Side-chain replacements in a minibinder against 5-carboxymethyl-2-hydroxymuconate isomerase

A loop histidine, set between an alanine and an arginine, marks the binding site on 5-carboxymethyl-2-hydroxymuconate isomerase from Rhodobacterales. The starting design, a 64-residue minibinder, meets this loop and its surroundings with its first and third helices and its C-terminal tail. All structures and effects described here come from computation, and none is measured.

Target sequence: MPQAELYYSQDLALDAPALLRDIEAIIHTHDPSSGACKGRAFAVADTHHRHVLLQIALLEKAHRTPAFLQALQDKLAHRIAQGLPSPTALGVELRFLSPHYLTIEV

Starting binder sequence: NPSYSIDGRPLTDEDAEGVVALLYSLVRQGVPKEEALQAALKAYKIDEDSPAGKVWRRDSERDD

Predicted starting complex, target first:
Amino acid sequence: MPQAELYYSQDLALDAPALLRDIEAIIHTHDPSSGACKGRAFAVADTHHRHVLLQIALLEKAHRTPAFLQALQDKLAHRIAQGLPSPTALGVELRFLSPHYLTIEV
Amino acid sequence: NPSYSIDGRPLTDEDAEGVVALLYSLVRQGVPKEEALQAALKAYKIDEDSPAGKVWRRDSERDD
């Protein structure tokens, strides 16, 4: 499961649950090797400028090349931008997880 | 580092995406993951004991 963290200025009227569902669907459709995305959203009280940041962490795998990841970033950015007033700064970062990454169900 | 198929063809990023797509398409159809991996590597003429074959096996065994 990719990890997703969505940070947004709290005065944005953002439907975080719907956005997290769509982020998961976009990731899984783009990369069939991914499972369900563990997403969370943070409405941030104090931001300098109005902005949204999405951070995605995935395992490093051979098919996850720079071009493959850029295409995913573009799809995610396009979806997030649809619901935002202009101007809003939007960052989308994809990074690789540490090899010391454990997920379990307790 | 470039990797090669059994018949000497250089493997590309497009091949890597294709291997993954075929592997997980078979898994969705109910093929056990080990058999799906073997079928995908065979379809792309990748020796499972080559450096490339070992990478795809390692990746298939790791969940994110």

In helix 1, the binder's Ala16 and Val20 rest on the target's His63, while Asp13, Glu17 and Tyr24 meet neighboring patches. The binder's Asp59, Arg62 and Asp64 supply the polar contacts. Each mutant is made from, and compared with, the incumbent, meaning the best design so far. All replacements are in the binder.

Mutant 1. With Tyr24Met and Asp59Ile, predicted binding is much weaker. In the incumbent, Tyr24 lies against the target's Pro32 and Ser33, and Asp59, in helix 3, hydrogen bonds to the backbone of the target's Ala62. Methionine lacks the flat ring and isoleucine cannot form that bond. The mutant has no reliable docked position, and either loss could be responsible.

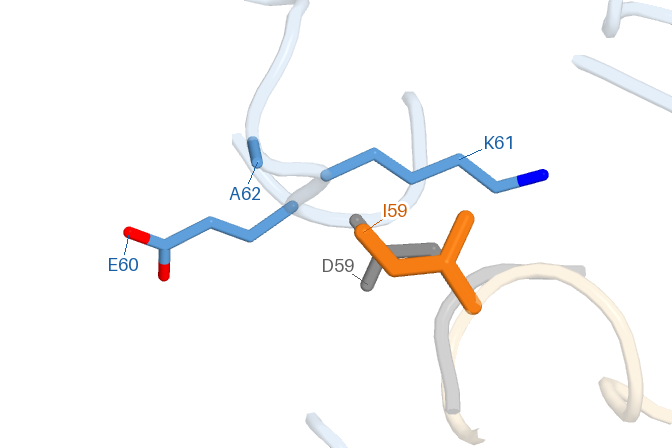
Asp59Ile, overlaid on the incumbent's pose near target Glu60, Lys61 and Ala62, with the old side chain gray, the new one orange and target residues blue. Each close-up shows one of several predicted models, with close polar atoms joined by dashes; some don't hold up in repeat predictions, and the text doesn't count them.

Mutant 2. Tyr24Phe with Asp59Met also ranks far lower. Phenylalanine preserves the ring that faces the target's Pro32, but methionine removes the carboxylate that engages the target's backbone. The latter looks like the more disruptive change, although the pairing and an uncertain pose leave this unproven.

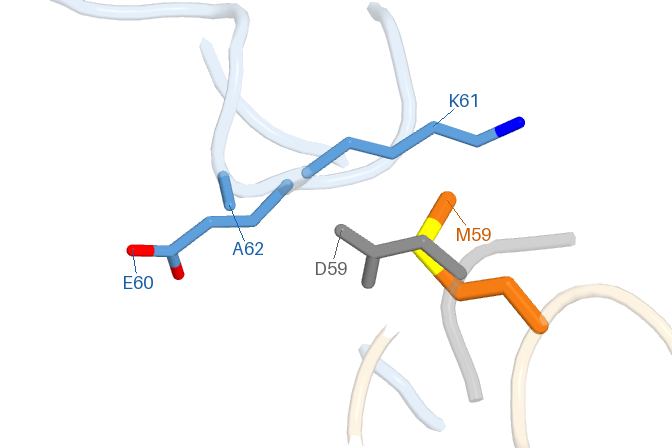
Asp59Met, overlaid on the incumbent's pose beside target Glu60, Lys61 and Ala62.

Mutant 3. Asp59Trp and Asp64Tyr are predicted to destabilize the complex severely. Asp64, the binder's terminal residue, forms a salt bridge with the target's Arg64, hydrogen bonds to the backbone of its Leu59 and pairs backbone to backbone with its Met1. Bulky, neutral rings in place of both aspartates plausibly fit these polar sites poorly, and no dependable pose emerges.

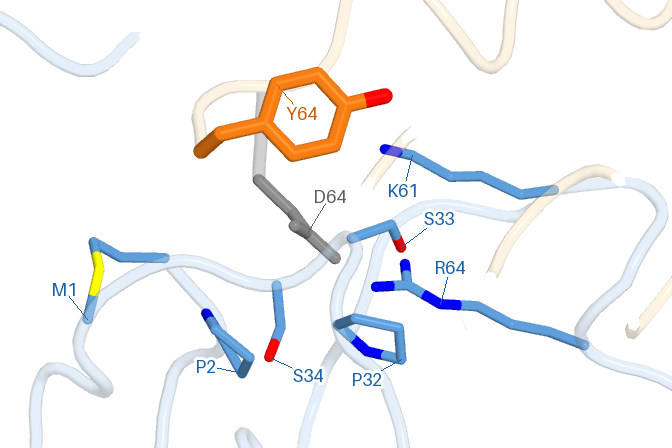
Asp64Tyr, overlaid on the incumbent's pose among target Met1, Pro2, Pro32, Ser33, Lys61 and Arg64.

Mutant 4. Arg62Leu alone is expected to be a far weaker binder. This tail arginine lies along the target's Leu59 and hydrogen bonds to the backbone of its Glu60, while its own backbone bonds to the target's Lys61. Leucine offers a nonpolar surface but lacks the reach and the hydrogen-bond donors. The docking becomes uncertain, suggesting that packing alone is insufficient here.

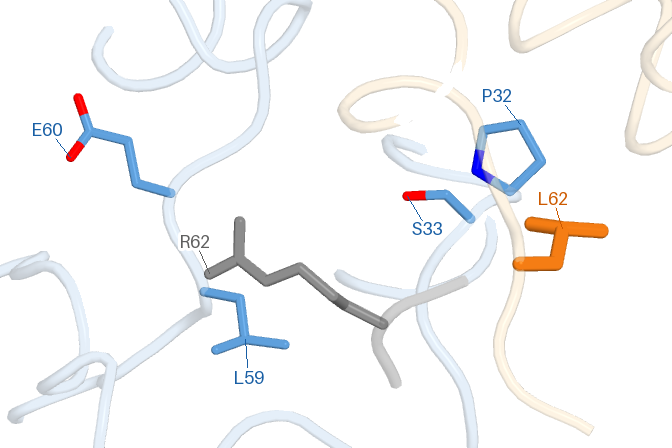
Arg62Leu, overlaid on the incumbent's pose near target Pro32, Ser33, Leu59 and Glu60.

Mutant 5. The pair Asp63Leu and Asp64Ile comes out far behind in the prediction. The binder's Asp63 only grazes the target's Met1 and Leu59, whereas Asp64 is closely engaged. Making both tail positions hydrophobic removes the partner for the target's Arg64, a likely reason why the mutant cannot be placed with confidence.

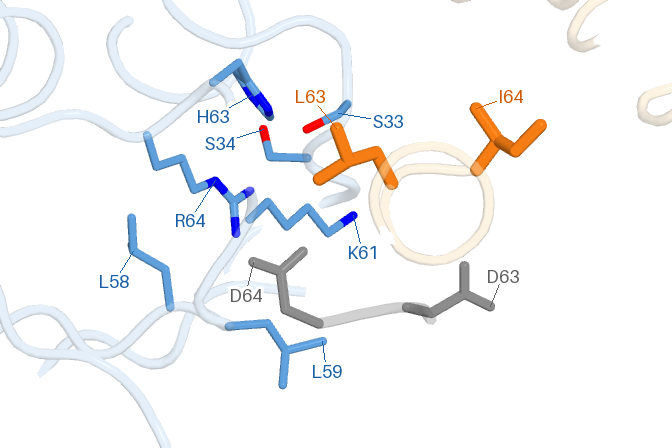
Asp63Leu and Asp64Ile, overlaid on the incumbent's pose near target Leu59, Lys61, His63 and Arg64.

Mutant 6. Ala21Leu with Asp64Asn ranks much lower. Ala21, in helix 1, makes only glancing contact with the target's Pro32, and leucine adds bulk there. Asparagine keeps the shape of aspartate but lacks the side-chain charge for the salt bridge. With no settled pose, crowding and charge loss cannot be told apart.

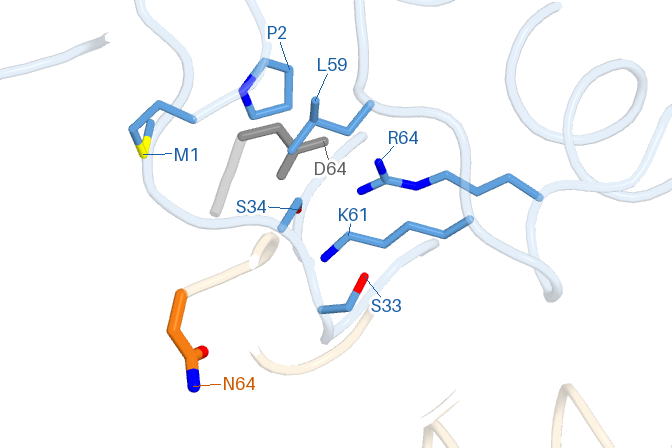
Asp64Asn, overlaid on the incumbent's pose near target Met1, Pro2, Leu59, Lys61 and Arg64.

Mutant 7. Tyr24Gln and Asp63Leu make predicted binding far weaker, and the pose is again unreliable. Asp59, Arg62 and Asp64 are all retained, so their presence does not suffice. Glutamine may be a poor substitute for a ring against the target's Pro32, or leucine may disturb the tail despite the slight contact made by Asp63.

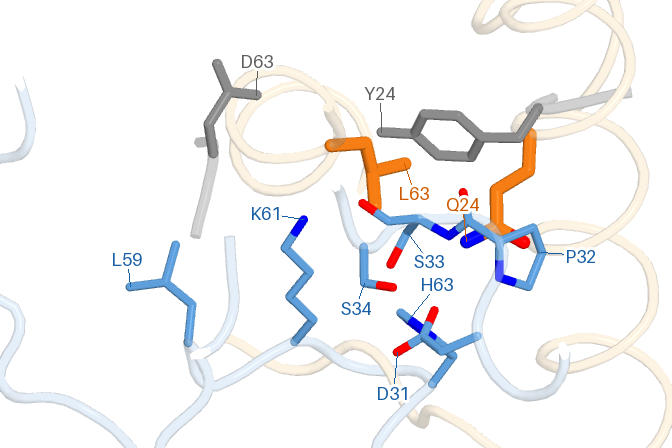
Tyr24Gln and Asp63Leu, overlaid on the incumbent's pose near target Pro32, Ser33, Leu59 and His63.

Mutant 8. Val55Tyr is predicted to destabilize the complex, though less than the preceding mutants. Val55 sits in helix 3, just brushing the target's Ala62. The tyrosine variant has no well-defined placement, so its contacts are unknown, but a large ring may crowd the approach to the target loop.

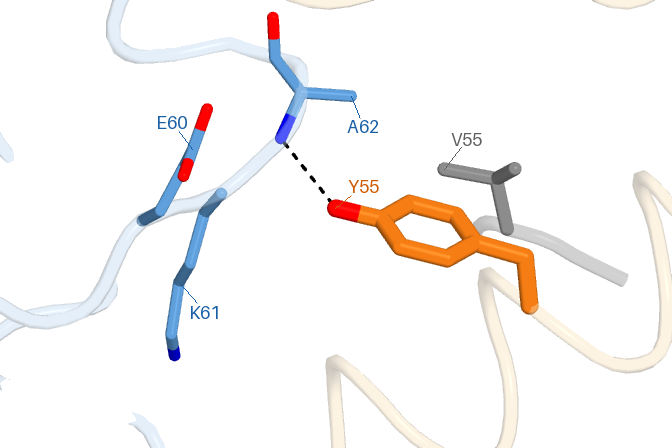
Val55Tyr beside target Glu60, Lys61 and Ala62.

Mutant 9. Combining Tyr24Lys with Asp64Gly gives what is expected to be a much weaker binder. Lysine puts a flexible, charged chain where the ring covers the target's Pro32 and Ser33. Glycine removes the side chain that pairs with the target's Arg64 and probably loosens the tail. No trustworthy arrangement results, and both changes may contribute.

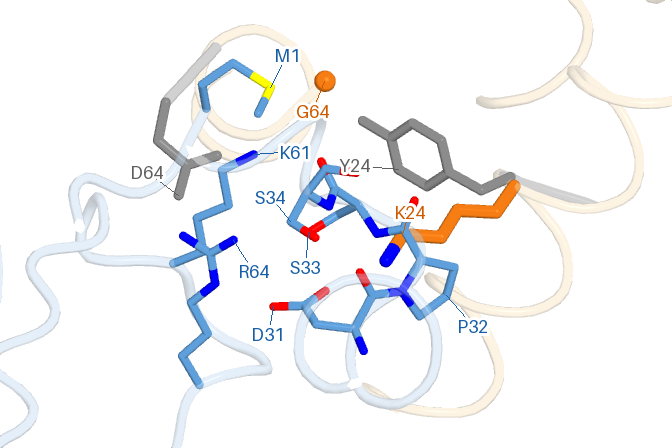
Tyr24Lys and Asp64Gly, overlaid on the incumbent's pose near target Met1, Pro32, Ser33 and Arg64.

Mutant 10. Asp63Tyr with Asp64Asn falls far behind in the prediction. The tail gains a bulky ring at a marginal contact and loses both acidic side chains, leaving its position on the target unresolved. Asp64Asn is shared with mutant 6, which is consistent with a need for charge opposite the target's Arg64 but does not establish it.

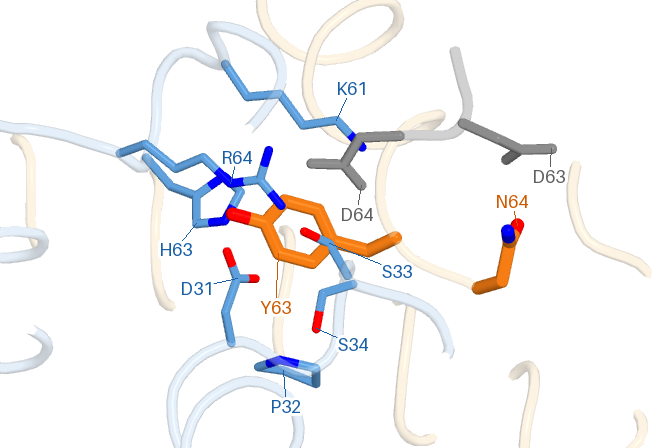
Asp63Tyr and Asp64Asn, overlaid on the incumbent's pose near target Ser33, Lys61, His63 and Arg64.

Mutant 11. For Arg62Val with Asp64Glu, predicted binding is far weaker, and no convincing pose appears. Valine, like leucine, cannot supply the side-chain hydrogen bond to the backbone of the target's Glu60. Glutamate keeps the terminal residue's charge but extends its reach. Since the loss of Arg62 could account for the result, tolerance for glutamate remains unknown.

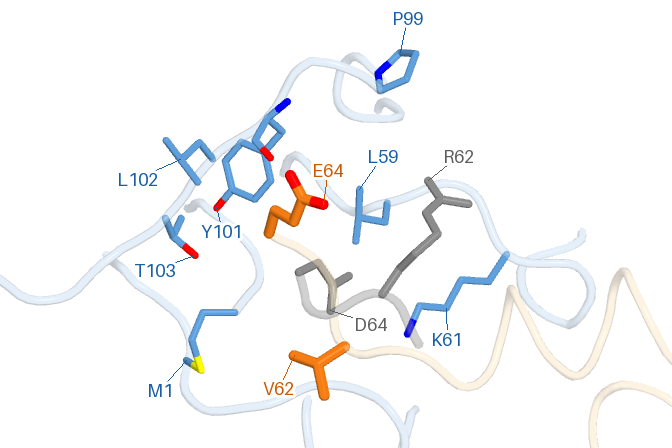
Arg62Val and Asp64Glu, overlaid on the incumbent's pose near target Met1, Leu59, Lys61 and Tyr101.

Mutant 12. Asp13Thr and Ala16His, both in helix 1, rank lower. Thr13 largely loses the contact that aspartate makes with the target's Thr65, while His16 touches the target's Ala62 as well as His63. Elsewhere, the binder's Arg62 loses its hydrogen bond to the target's Glu60 backbone. The broader contact at position 16 apparently fails to offset these losses.

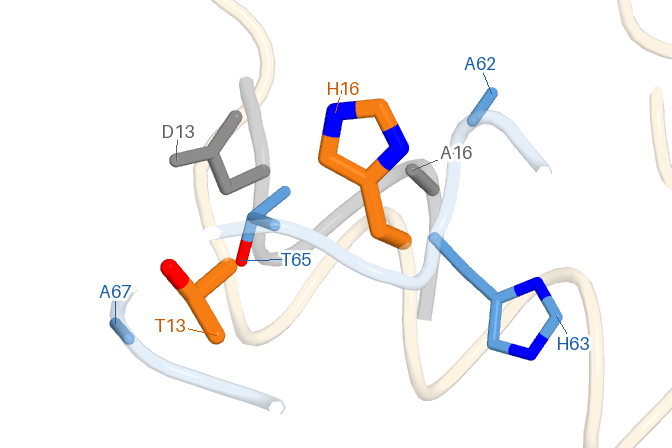
Asp13Thr and Ala16His near target Ala62, His63, Thr65 and Ala67.

Mutant 13. Asp59Glu is expected to be a weaker binder. Glutamate keeps the hydrogen bond to the target's Ala62 backbone and packs against Lys61 and Ala62. However, the bond from its own backbone to the target's Lys61 disappears, as does that from the binder's Arg62 to the target's Glu60. The extra methylene seems to shift the surrounding network, implying that length matters even when charge is conserved. The starting design is still the incumbent.

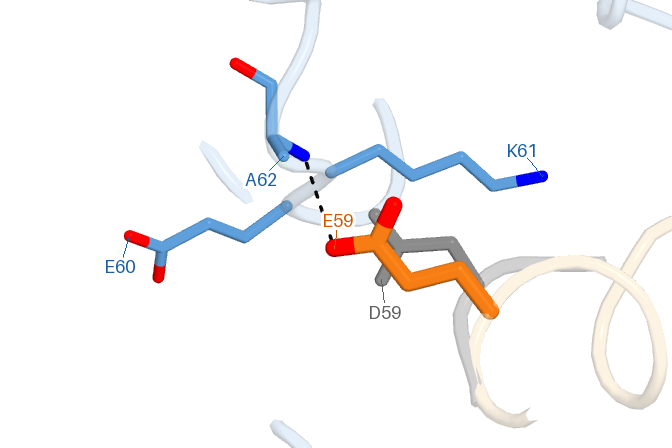
Asp59Glu beside target Glu60, Lys61 and Ala62.

Mutant 14. With Ser3Leu, predicted binding is stronger. Neither serine nor leucine at this N-terminal loop position makes lasting contact with the target. At the other end of the binder, the backbone of Asp64 gains a hydrogen bond to the target's Tyr101. The effect is presumably indirect, and the contacts do not show how it arises. This mutant becomes the incumbent.

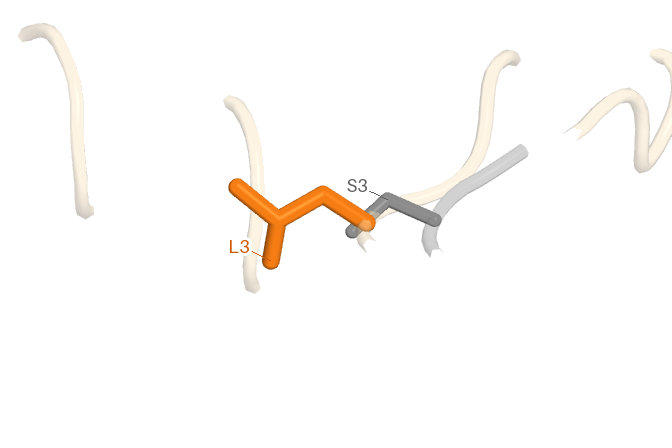
Ser3Leu, with no target residue near enough to be drawn.

Mutant 15. Ile6Ala with Ala16Leu ranks about level with the incumbent. Loop position 6 has no persistent target contact in either form, and Leu16 rests on the target's His63 as alanine does. The two replacements may each be neutral, or their effects may cancel. Neither is kept at this step.

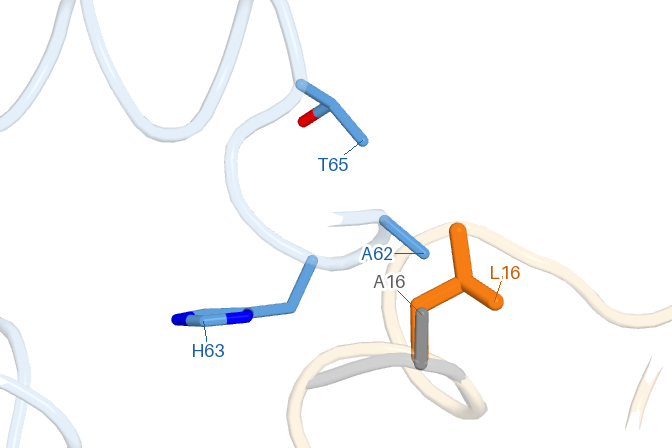
Ala16Leu near target Ala62, His63 and Thr65.

Mutant 16. Ala16Leu with Trp56Phe comes out far ahead in the prediction. Leu16 again lies on the target's His63, offering more nonpolar surface to the ring than alanine. In helix 3, Trp56 packs against the target's Ala62, whereas the smaller Phe56 makes no steady target contact, so the contacts alone do not explain the gain. The smaller ring may make room for leucine, or Ile6Ala may have masked a benefit in mutant 15. Neither replacement is tested alone, and both are carried forward.

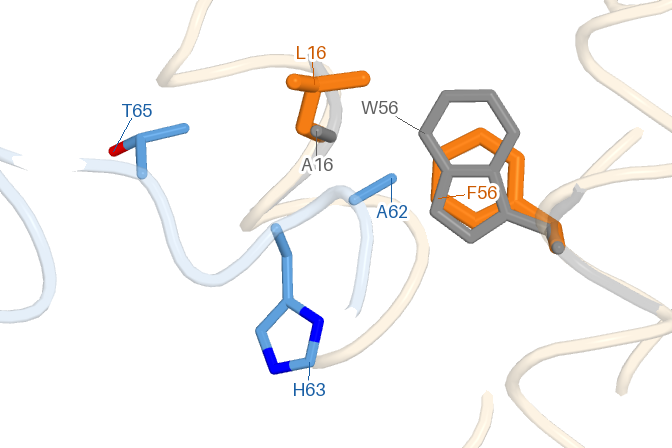
Ala16Leu and Trp56Phe near target Ala62, His63 and Thr65.

The best design overall is mutant 16, which carries Ser3Leu, Ala16Leu and Trp56Phe. It ranks far above the starting design and has a confidently modelled interface.

Final binder sequence: NPLYSIDGRPLTDEDLEGVVALLYSLVRQGVPKEEALQAALKAYKIDEDSPAGKVFRRDSERDD

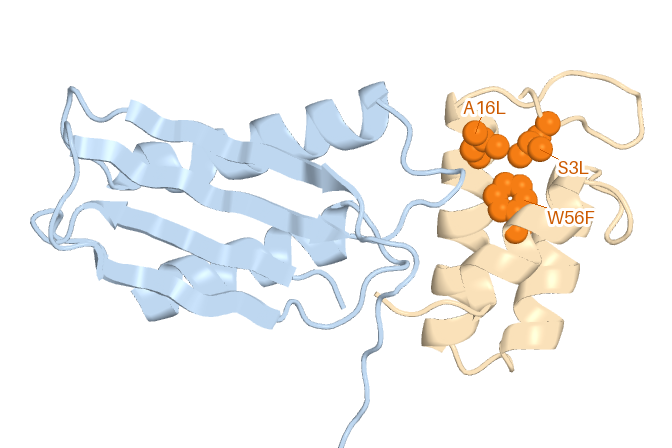
The final complex, with the target pale blue, the binder pale orange and the side chains that differ from the start as orange spheres.

For this target, the predictions favor a binder that combines precise polar contacts with helical packing. The polar set consists of a short carboxylate at binder position 59 for the target's Ala62 backbone, a long donor such as Arg62 for its Glu60 backbone, and a terminal Asp64 that pairs with its Arg64 and also engages Met1, Pro2, Leu59 and Tyr101. Single replacements support Asp59 and Arg62, while the case for Asp64 rests on its contacts and on double mutants.

Along helix 1, the favored design places nonpolar Leu16 and Val20 on the target's His63, Asp13 on its Thr65, Glu17 on its Phe68 and Tyr24 on its Pro32 and Ser33, although the need for tyrosine is never isolated. The predictions also favor Leu3, away from the interface, and Phe56 together with Leu16. They argue against hydrophobic replacements in the polar set, a longer acid at position 59 and a large ring at position 55.